Client: My target is a bacterial methylthioribose-1-phosphate isomerase, possibly just one domain of it: MILGGDRVAANGDVANKLGTFALSVICKAYGVPFYSVVPVSTIDFSINDGSAIPIEEREAEEVTHVQGVQVAPSGMQVYNPAFDVTPHQNITGIITEKGIMYPPFKENIERIRNGETL
My starting design is this nanobody: EVQLVESGGGLVEAGGSLRLSCVASGLTALIYGMAWFRQVPGQEREFVSHISLFYDKTYYADSVKGRFTISRDNAKNAMYLQMNELKPDDTAVYYCAAAGRKIQRPDRPENYNFWGQGTQVTVSS

Backbone model:
């Protein structure tokens, strides 16, 4: 299984489109290798783990309003997430233009940060 | 599928303590975080506490901070709520809930995919 990534924390946790975490669980259960393909620029070295990755939600108005006019009942609760976070424990490898990182991801990401090759 | 079963509810006098348990079964690898909510009849479910299963982060409603402690036991697929200094206002049905992804707002019931059946906690004055 090969998927993209929108942000990678320093420990190898990967933010990607909603549904990616559930797919990683299924892949692990069936013994299917799970890879994230990202440029090195997707790695945020200032974020230690996925707990600090913001999960951006689409504005509720994208579902409840058309052209700024409310079209859904007031007080309707709307859930509209754009991303989820896959823990590094479910990731077989992270593929970059600098090479493929395998666990331990934290140490290999630090090598990338320091300009080393993998 | 994930199933959640609460236990440990009951009747206790004000100032007393209870420990609630929630045991998860089924495809528990889908669980990213767990929470307790409570509900008084005729009111919306109120957030009590949340624990992240990947990051050891805990969150509490202001009304329970310092009195309640959420914890987990990964080997037993269990979550606990230690409730100390109980007040009559803590009387409610307590629900265990689980999220199938990382969530930004743990206090929103709509962020949780799986729910238990609830356990009654009654605090007498």
């Amino acid at each position: 299984m090969i998927l993209g990534g929108d942000r990678v924390a320093a420990n190898g946790d990967v933010a990607n489109k909603l549904g990616t975490f559930a797919l990683s669980v299924i892949c692990k259960a069936y013994g299917v290798p799970f890879y994230s393909v990202v440029p090195v620029s997707t790695i945020d070295f200032s974020i230690n783990d996925g707990s600090a990755i913001p999960i951006e939600e689409r504005e509720a108005e994208e579902v409840t309003h058309v052209q700024g006019v409310q079209v859904a009942p007031s007080g309707m609760q709307v859930y509209n997430p754009a991303f989820d976070v896959t823990p590094h424990q479910n990731i077989t490898g992270i593929i970059t233009e600098k090479g493929i990182m395998y666990p331990p991801f934290k140490e290999n990401i630090e090598r990338i940060r320091n300009g080393e090759t993998l | 599928e994930v199933q959640l079963v609460e236990s440990g509810g009951g009747l206790v006098e004000a100032g007393g303590s209870l420990r609630l348990s929630c045991v998860a079964s089924g495809l528990t690898a889908l669980i990213y975080g767990m929470a307790w909510f409570r509900q008084v009849p005729g009111q919306e479910r109120e957030f009590v506490s949340h624990i992240s299963l990947f990051y050891d982060k805990t969150y509490y409603a202001d009304s329970v901070k310092g009195r309640f402690t959420i914890s987990r036991d990964n080997a037993k697929n269990a979550m606990y709520l230690q409730m100390n200094e109980l007040k009559p206002d803590d009387t409610a049905v307590y629900y265990c809930a689980a999220a199938g992804r990382k969530i930004q707002r743990p206090d929103r019931p709509e962020n949780y995919n799986f729910w238990g059946q609830g356990t009654q906690v009654t605090v007498s004055s």
How does it sit?

Consultant: Numbering each chain sequentially, CDR1 residues L30 and Y32 and CDR2 residue F54 cover a largely nonpolar target patch of F21, A22, V25, V85 and P87. Binder Y55 hydrogen-bonds to target D13, while CDR3 runs past target I53, I55 and Y79. These structures and all binding effects are computed, not measured, and may be mistaken.

Client: The best design so far is the baseline for each trial. The first swaps F to Y at position 54, against target F21 and P87, and K to S at position 57, which grazes target S51. Does that favour or disfavour binding?

Consultant: It strongly disfavours predicted binding, leaving no reliable pose. One swap adds a hydroxyl and the other removes a long, charged side chain, but their effects can't be separated.

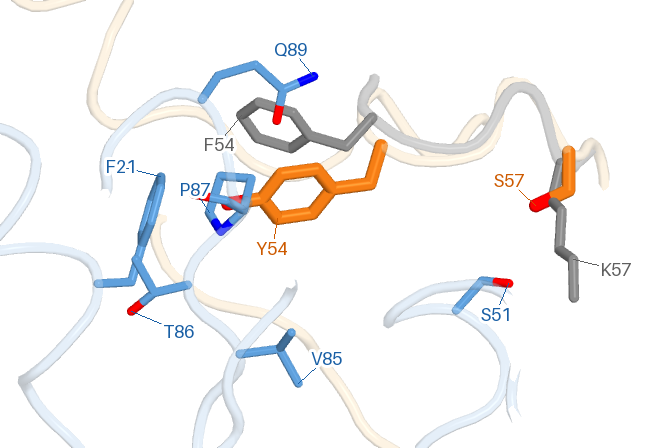
Swaps at 54 and 57 overlaid on the baseline pose near target F21, S51 and P87, with old side chains gray, new ones orange and target residues blue. Only one of the repeated predictions is pictured each time, with dashes for its possible hydrogen bonds; only those that persist from model to model count as bonds in the text.

Client: Take Y to Q at position 55, which bonds to target D13 and covers D49 to S51, with R to D at position 105, barely reaching target E57. Is affinity gained or lost?

Consultant: Much predicted affinity is lost, and the placement becomes uncertain. Glutamine may not replace the ring's broad contact, and aspartate could repel the target glutamate.

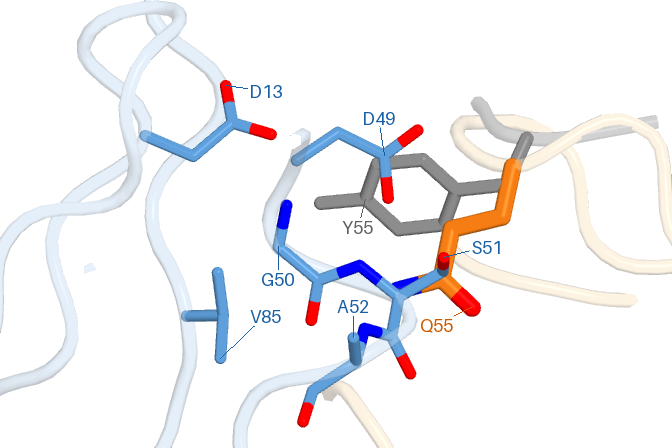
Y to Q at 55, overlaid on the baseline pose near target D13 and S51.

Client: Is binding preserved, improved or reduced with F to T at position 54, Y to S at position 55 and R to Q at position 101? That arginine rests on target Y79.

Consultant: Sharply reduced in the prediction, with no dependable pose. Losing two neighbouring rings plausibly strips away too much contact surface.

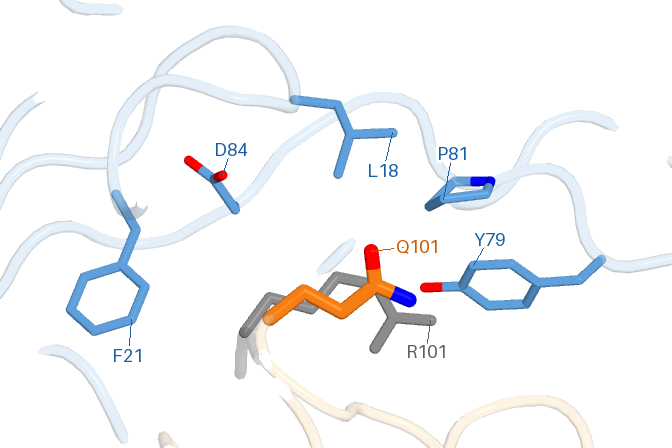
R to Q at 101, overlaid on the baseline pose near target Y79 and D84.

Client: How about F to R at position 54, K to H at position 57 and N to W at position 111, where asparagine contacts target Y79?

Consultant: Modelled binding is heavily disfavoured, and no convincing pose emerges. A charge beside target F21 and P87 could be costly, as could tryptophan's bulk.

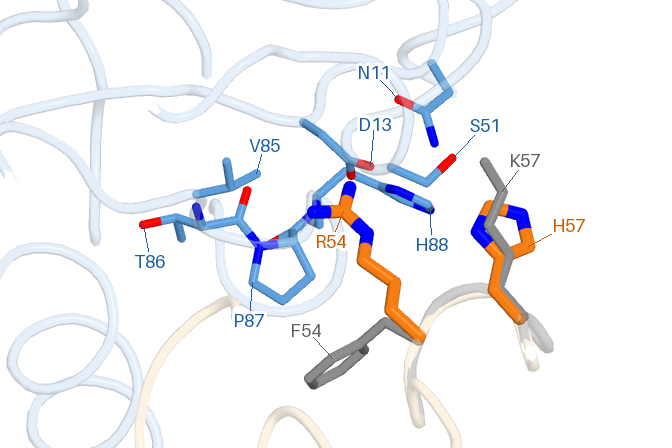
Swaps at 54 and 57, overlaid on the baseline pose near target S51 and P87.

Client: Next is L to R at position 53, which has no stable target contact, and K to L at position 102. That lysine touches target G50, S51, I55 and V85 and bonds to the I53 backbone.

Consultant: The pair gains predicted affinity and becomes the baseline. Binder L102 nestles against target I55 and V85, and binder Q104 takes up bonding to the I53 backbone. Leucine probably suits those greasy neighbours, though binder R53, still without steady contact, might help indirectly.

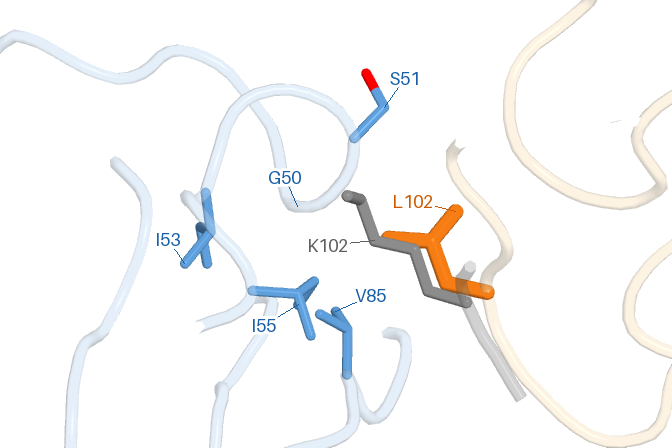
K to L at 102, with target I53, I55 and V85.

Client: What follows Y to K at position 32 and L to F at position 102? The tyrosine lies against target F21, V85 and P87 and bonds to the V85 backbone; the leucine meets I55 and V85.

Consultant: Computed binding is greatly reduced, without a trustworthy pose. Lysine may be a poor substitute for a ring on that nonpolar patch, and phenylalanine may fit differently from leucine.

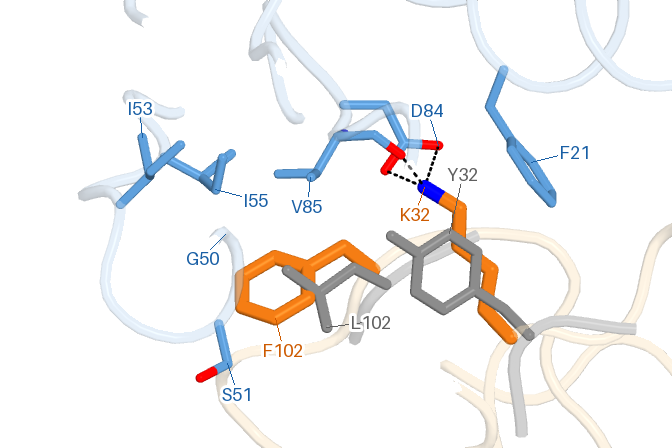
Swaps at 32 and 102, with target F21, I55 and V85.

Client: Consider L to K at position 30, against target A22 and V25, with R to N at position 101, currently hydrogen-bonded to target Y79.

Consultant: That strongly disfavours modelled binding, and the pose is unresolved. Lysine would bring charge to a hydrophobic helix face, while asparagine may lack arginine's reach.

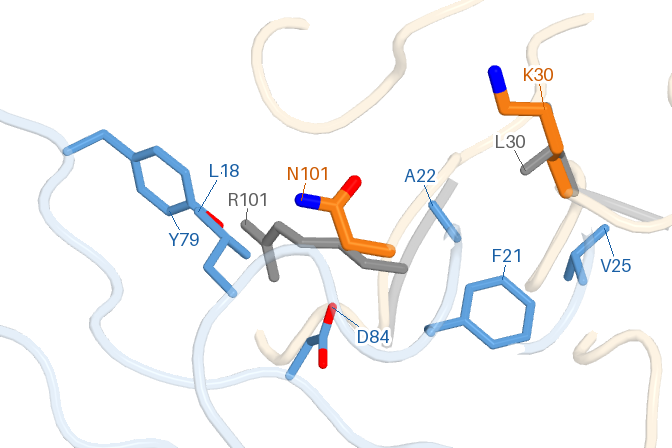
Swaps at 30 and 101, overlaid on the baseline pose near target V25 and Y79.

Client: And L to F at position 30, Y to L at position 32 and G to F at position 100, where glycine just brushes target F21?

Consultant: A large predicted loss of affinity, with no settled placement. All three newcomers are hydrophobic, so shape presumably matters as well as greasiness.

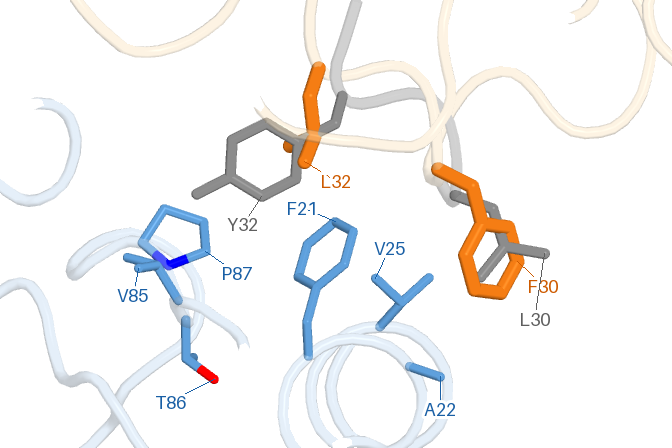
Swaps at 30 and 32, with target F21, V25 and P87.

Client: Try Y to F at position 32, removing the hydroxyl near target V85, and N to R at position 111, which now only skims target Y79.

Consultant: Predicted binding is improved, and both swaps are carried forward. Binder F32 keeps target F21 and P87 but gives up V85. Binder R111 forms a salt bridge with target E56, and binder Q104 adds a bond to the S51 backbone. These may outweigh the lost hydrogen bond, but neither swap is isolated.

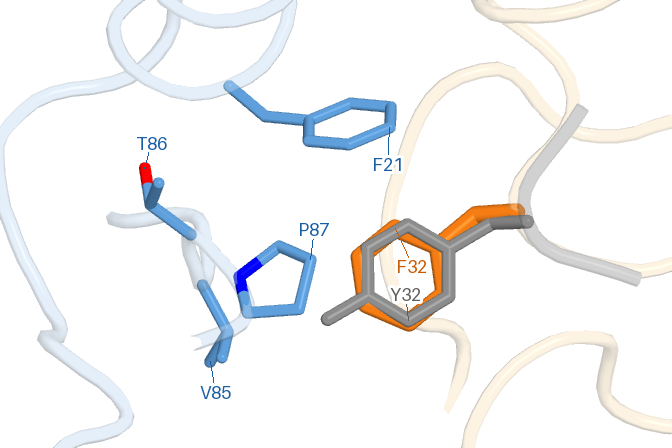
Y to F at 32, with target F21, V85 and P87.

Client: Now L to Y at position 102, beside target S51 and V85, and Q to S at position 104. The glutamine bonds to the target backbone at S51, I53 and I55, and also meets E56.

Consultant: The combination disfavours computed binding. Binder Y102 bonds to the target S51 backbone and touches I55 and V85, but binder S104 holds no steady contact. Serine is probably too short to sustain glutamine's network.

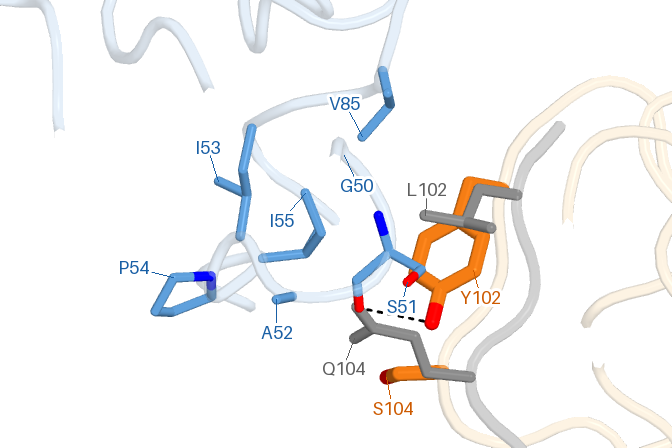
Swaps at 102 and 104, with target S51, I53 and I55.

Client: Is affinity gained or lost with F to Y at position 32, on target F21 and P87, and R to Q at position 101, now against target D84?

Consultant: Lost, in the prediction. The tyrosine regains its target V85 bond, binder Q101 lies on Y79, and binder I103 and E110 pick up target Y79 and Q77. Removing a positive charge near D84 may offset all that.

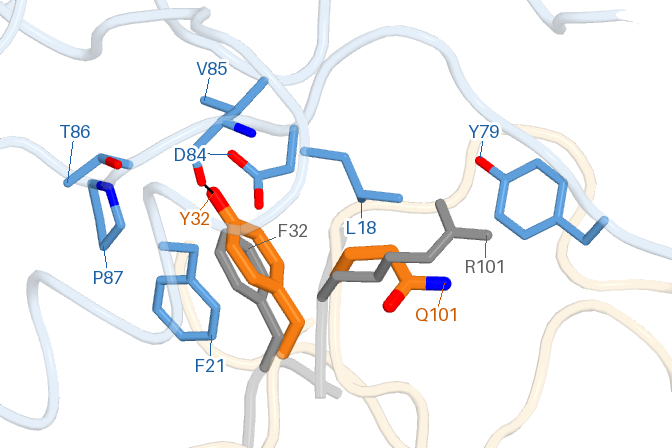
Swaps at 32 and 101, with target Y79, D84 and V85.

Client: What about L to F at position 30, on target A22 and V25, with F to I at position 54, on target F21 and P87?

Consultant: Expected binding is reduced. Binder F30 extends to target I26, but binder I54 leaves F21 and scarcely reaches P87. The missing ring at 54 seems the likelier cost.

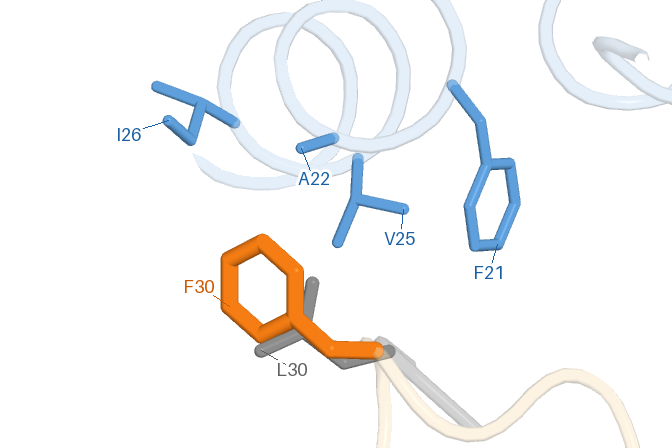
L to F at 30, with target A22, V25 and I26.

Client: Take F to Y at position 54, G to T at position 100 and N to H at position 113. The glycine grazes target F21, and the asparagine has no lasting contact.

Consultant: Together they favour predicted binding and form the new baseline. Binder Y54 keeps target F21 and P87, and the other two positions stay peripheral, so contacts don't explain the gain. Tyrosine can evidently fit at 54, which casts suspicion on the first trial's serine at 57, although the background differs.

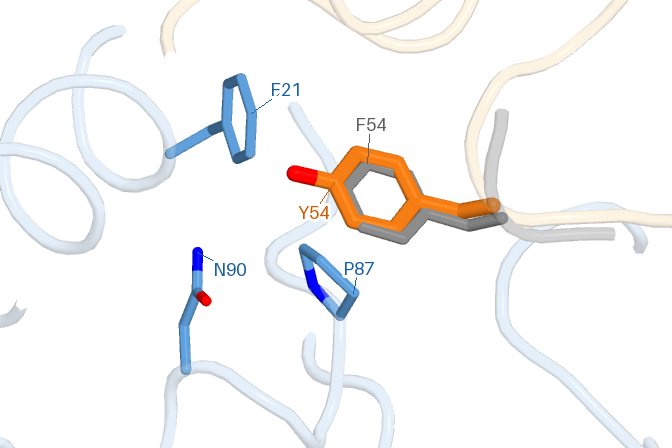
F to Y at 54, with target F21, P87 and N90.

Client: Next, F to D at position 32, against target F21 and P87, and R to K at position 111, which pairs with target E56 and leans on Y79.

Consultant: Modelled affinity falls steeply. The aspartate retains only target F21, and the lysine only Y79. Acid likely suits the nonpolar patch badly, and keeping a positive charge doesn't preserve the salt bridge here.

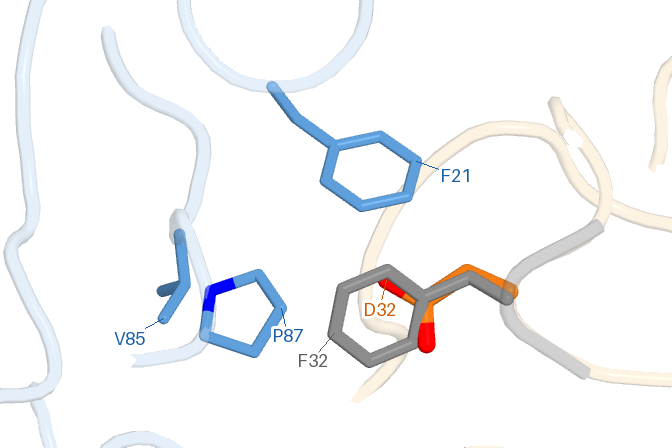
F to D at 32, with target F21, V85 and P87.

Client: And F to M at position 32, with E to P at position 110, which lightly touches target Q77 and Y79?

Consultant: Predicted binding is severely reduced. Methionine keeps target F21 and P87, proline meets Q77 and V78, and binder L102 gains a backbone bond to Y79. However, binder Y54 loses F21 and binder R111 loses its salt bridge. Proline may reshape CDR3, or flexible methionine may brace the interface less well than a ring.

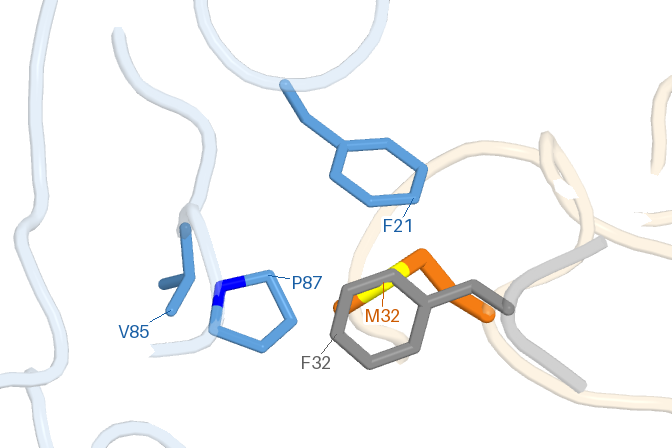
F to M at 32, with target F21, V85 and P87.

Client: Consider F to Y at position 32 with L to Q at position 102, whose leucine touches target S51, I55 and V85.

Consultant: That disfavours computed binding. The tyrosine again bonds to target V85, but the glutamine loses I55, and binder R111 switches from target E56 to E57. Weaker hydrophobic contact at 102 is a plausible cause.

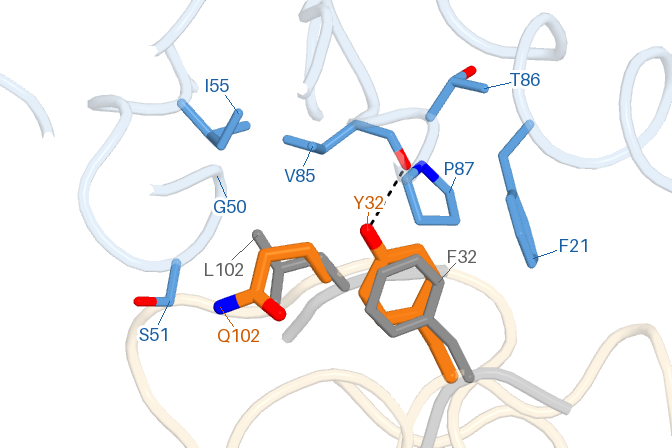
Swaps at 32 and 102, with target F21, I55 and V85.

Client: Is affinity gained or lost with A to Y at position 29, on the fringe of target F21 and V25, and Y to N at position 55, bonded to target D13?

Consultant: The predicted loss is large, with no credible pose. The added ring might crowd the helix, and asparagine probably can't both reach D13 and cover D49 to S51.

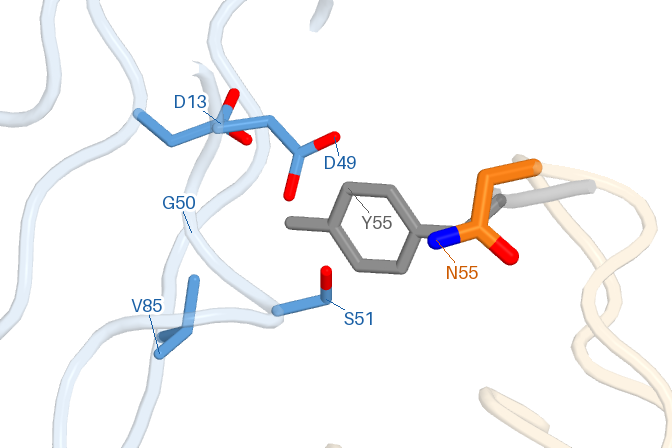
Y to N at 55, overlaid on the baseline pose near target D13 and S51.

Client: Which design comes out best overall?

Consultant: The baseline with binder F32, R53, Y54, T100, L102, R111 and H113: EVQLVESGGGLVEAGGSLRLSCVASGLTALIFGMAWFRQVPGQEREFVSHISRYYDKTYYADSVKGRFTISRDNAKNAMYLQMNELKPDDTAVYYCAAATRLIQRPDRPERYHFWGQGTQVTVSS
Its predicted binding is far better than the starting design's, though confidence in the interface is only moderate.

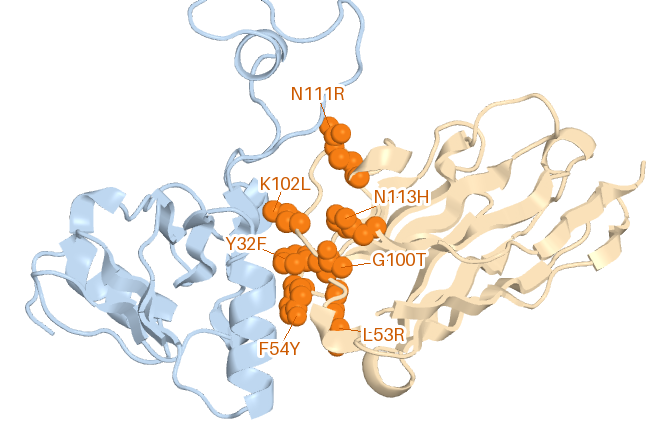
The final complex, target pale blue and binder pale orange, with changed side chains as orange spheres.

Client: So what does this target want from a binder?

Consultant: The predictions favour aromatic rings at binder positions 32 and 54 over target F21 and P87, and leucines at 30, against A22 and V25, and at 102, against I55 and V85. Around them, they favour binder Y55 bonded to target D13, binder K57 bonded to S51, binder Q104 gripping the backbone from S51 to I55, and arginines at 101 and 111 facing D84 and E56.

They argue against charges on the nonpolar patch, non-aromatic residues at 32, 54 or 55, a shorter side chain at 104 and perhaps proline at 110. Since every swap came with others, each preference remains an inference.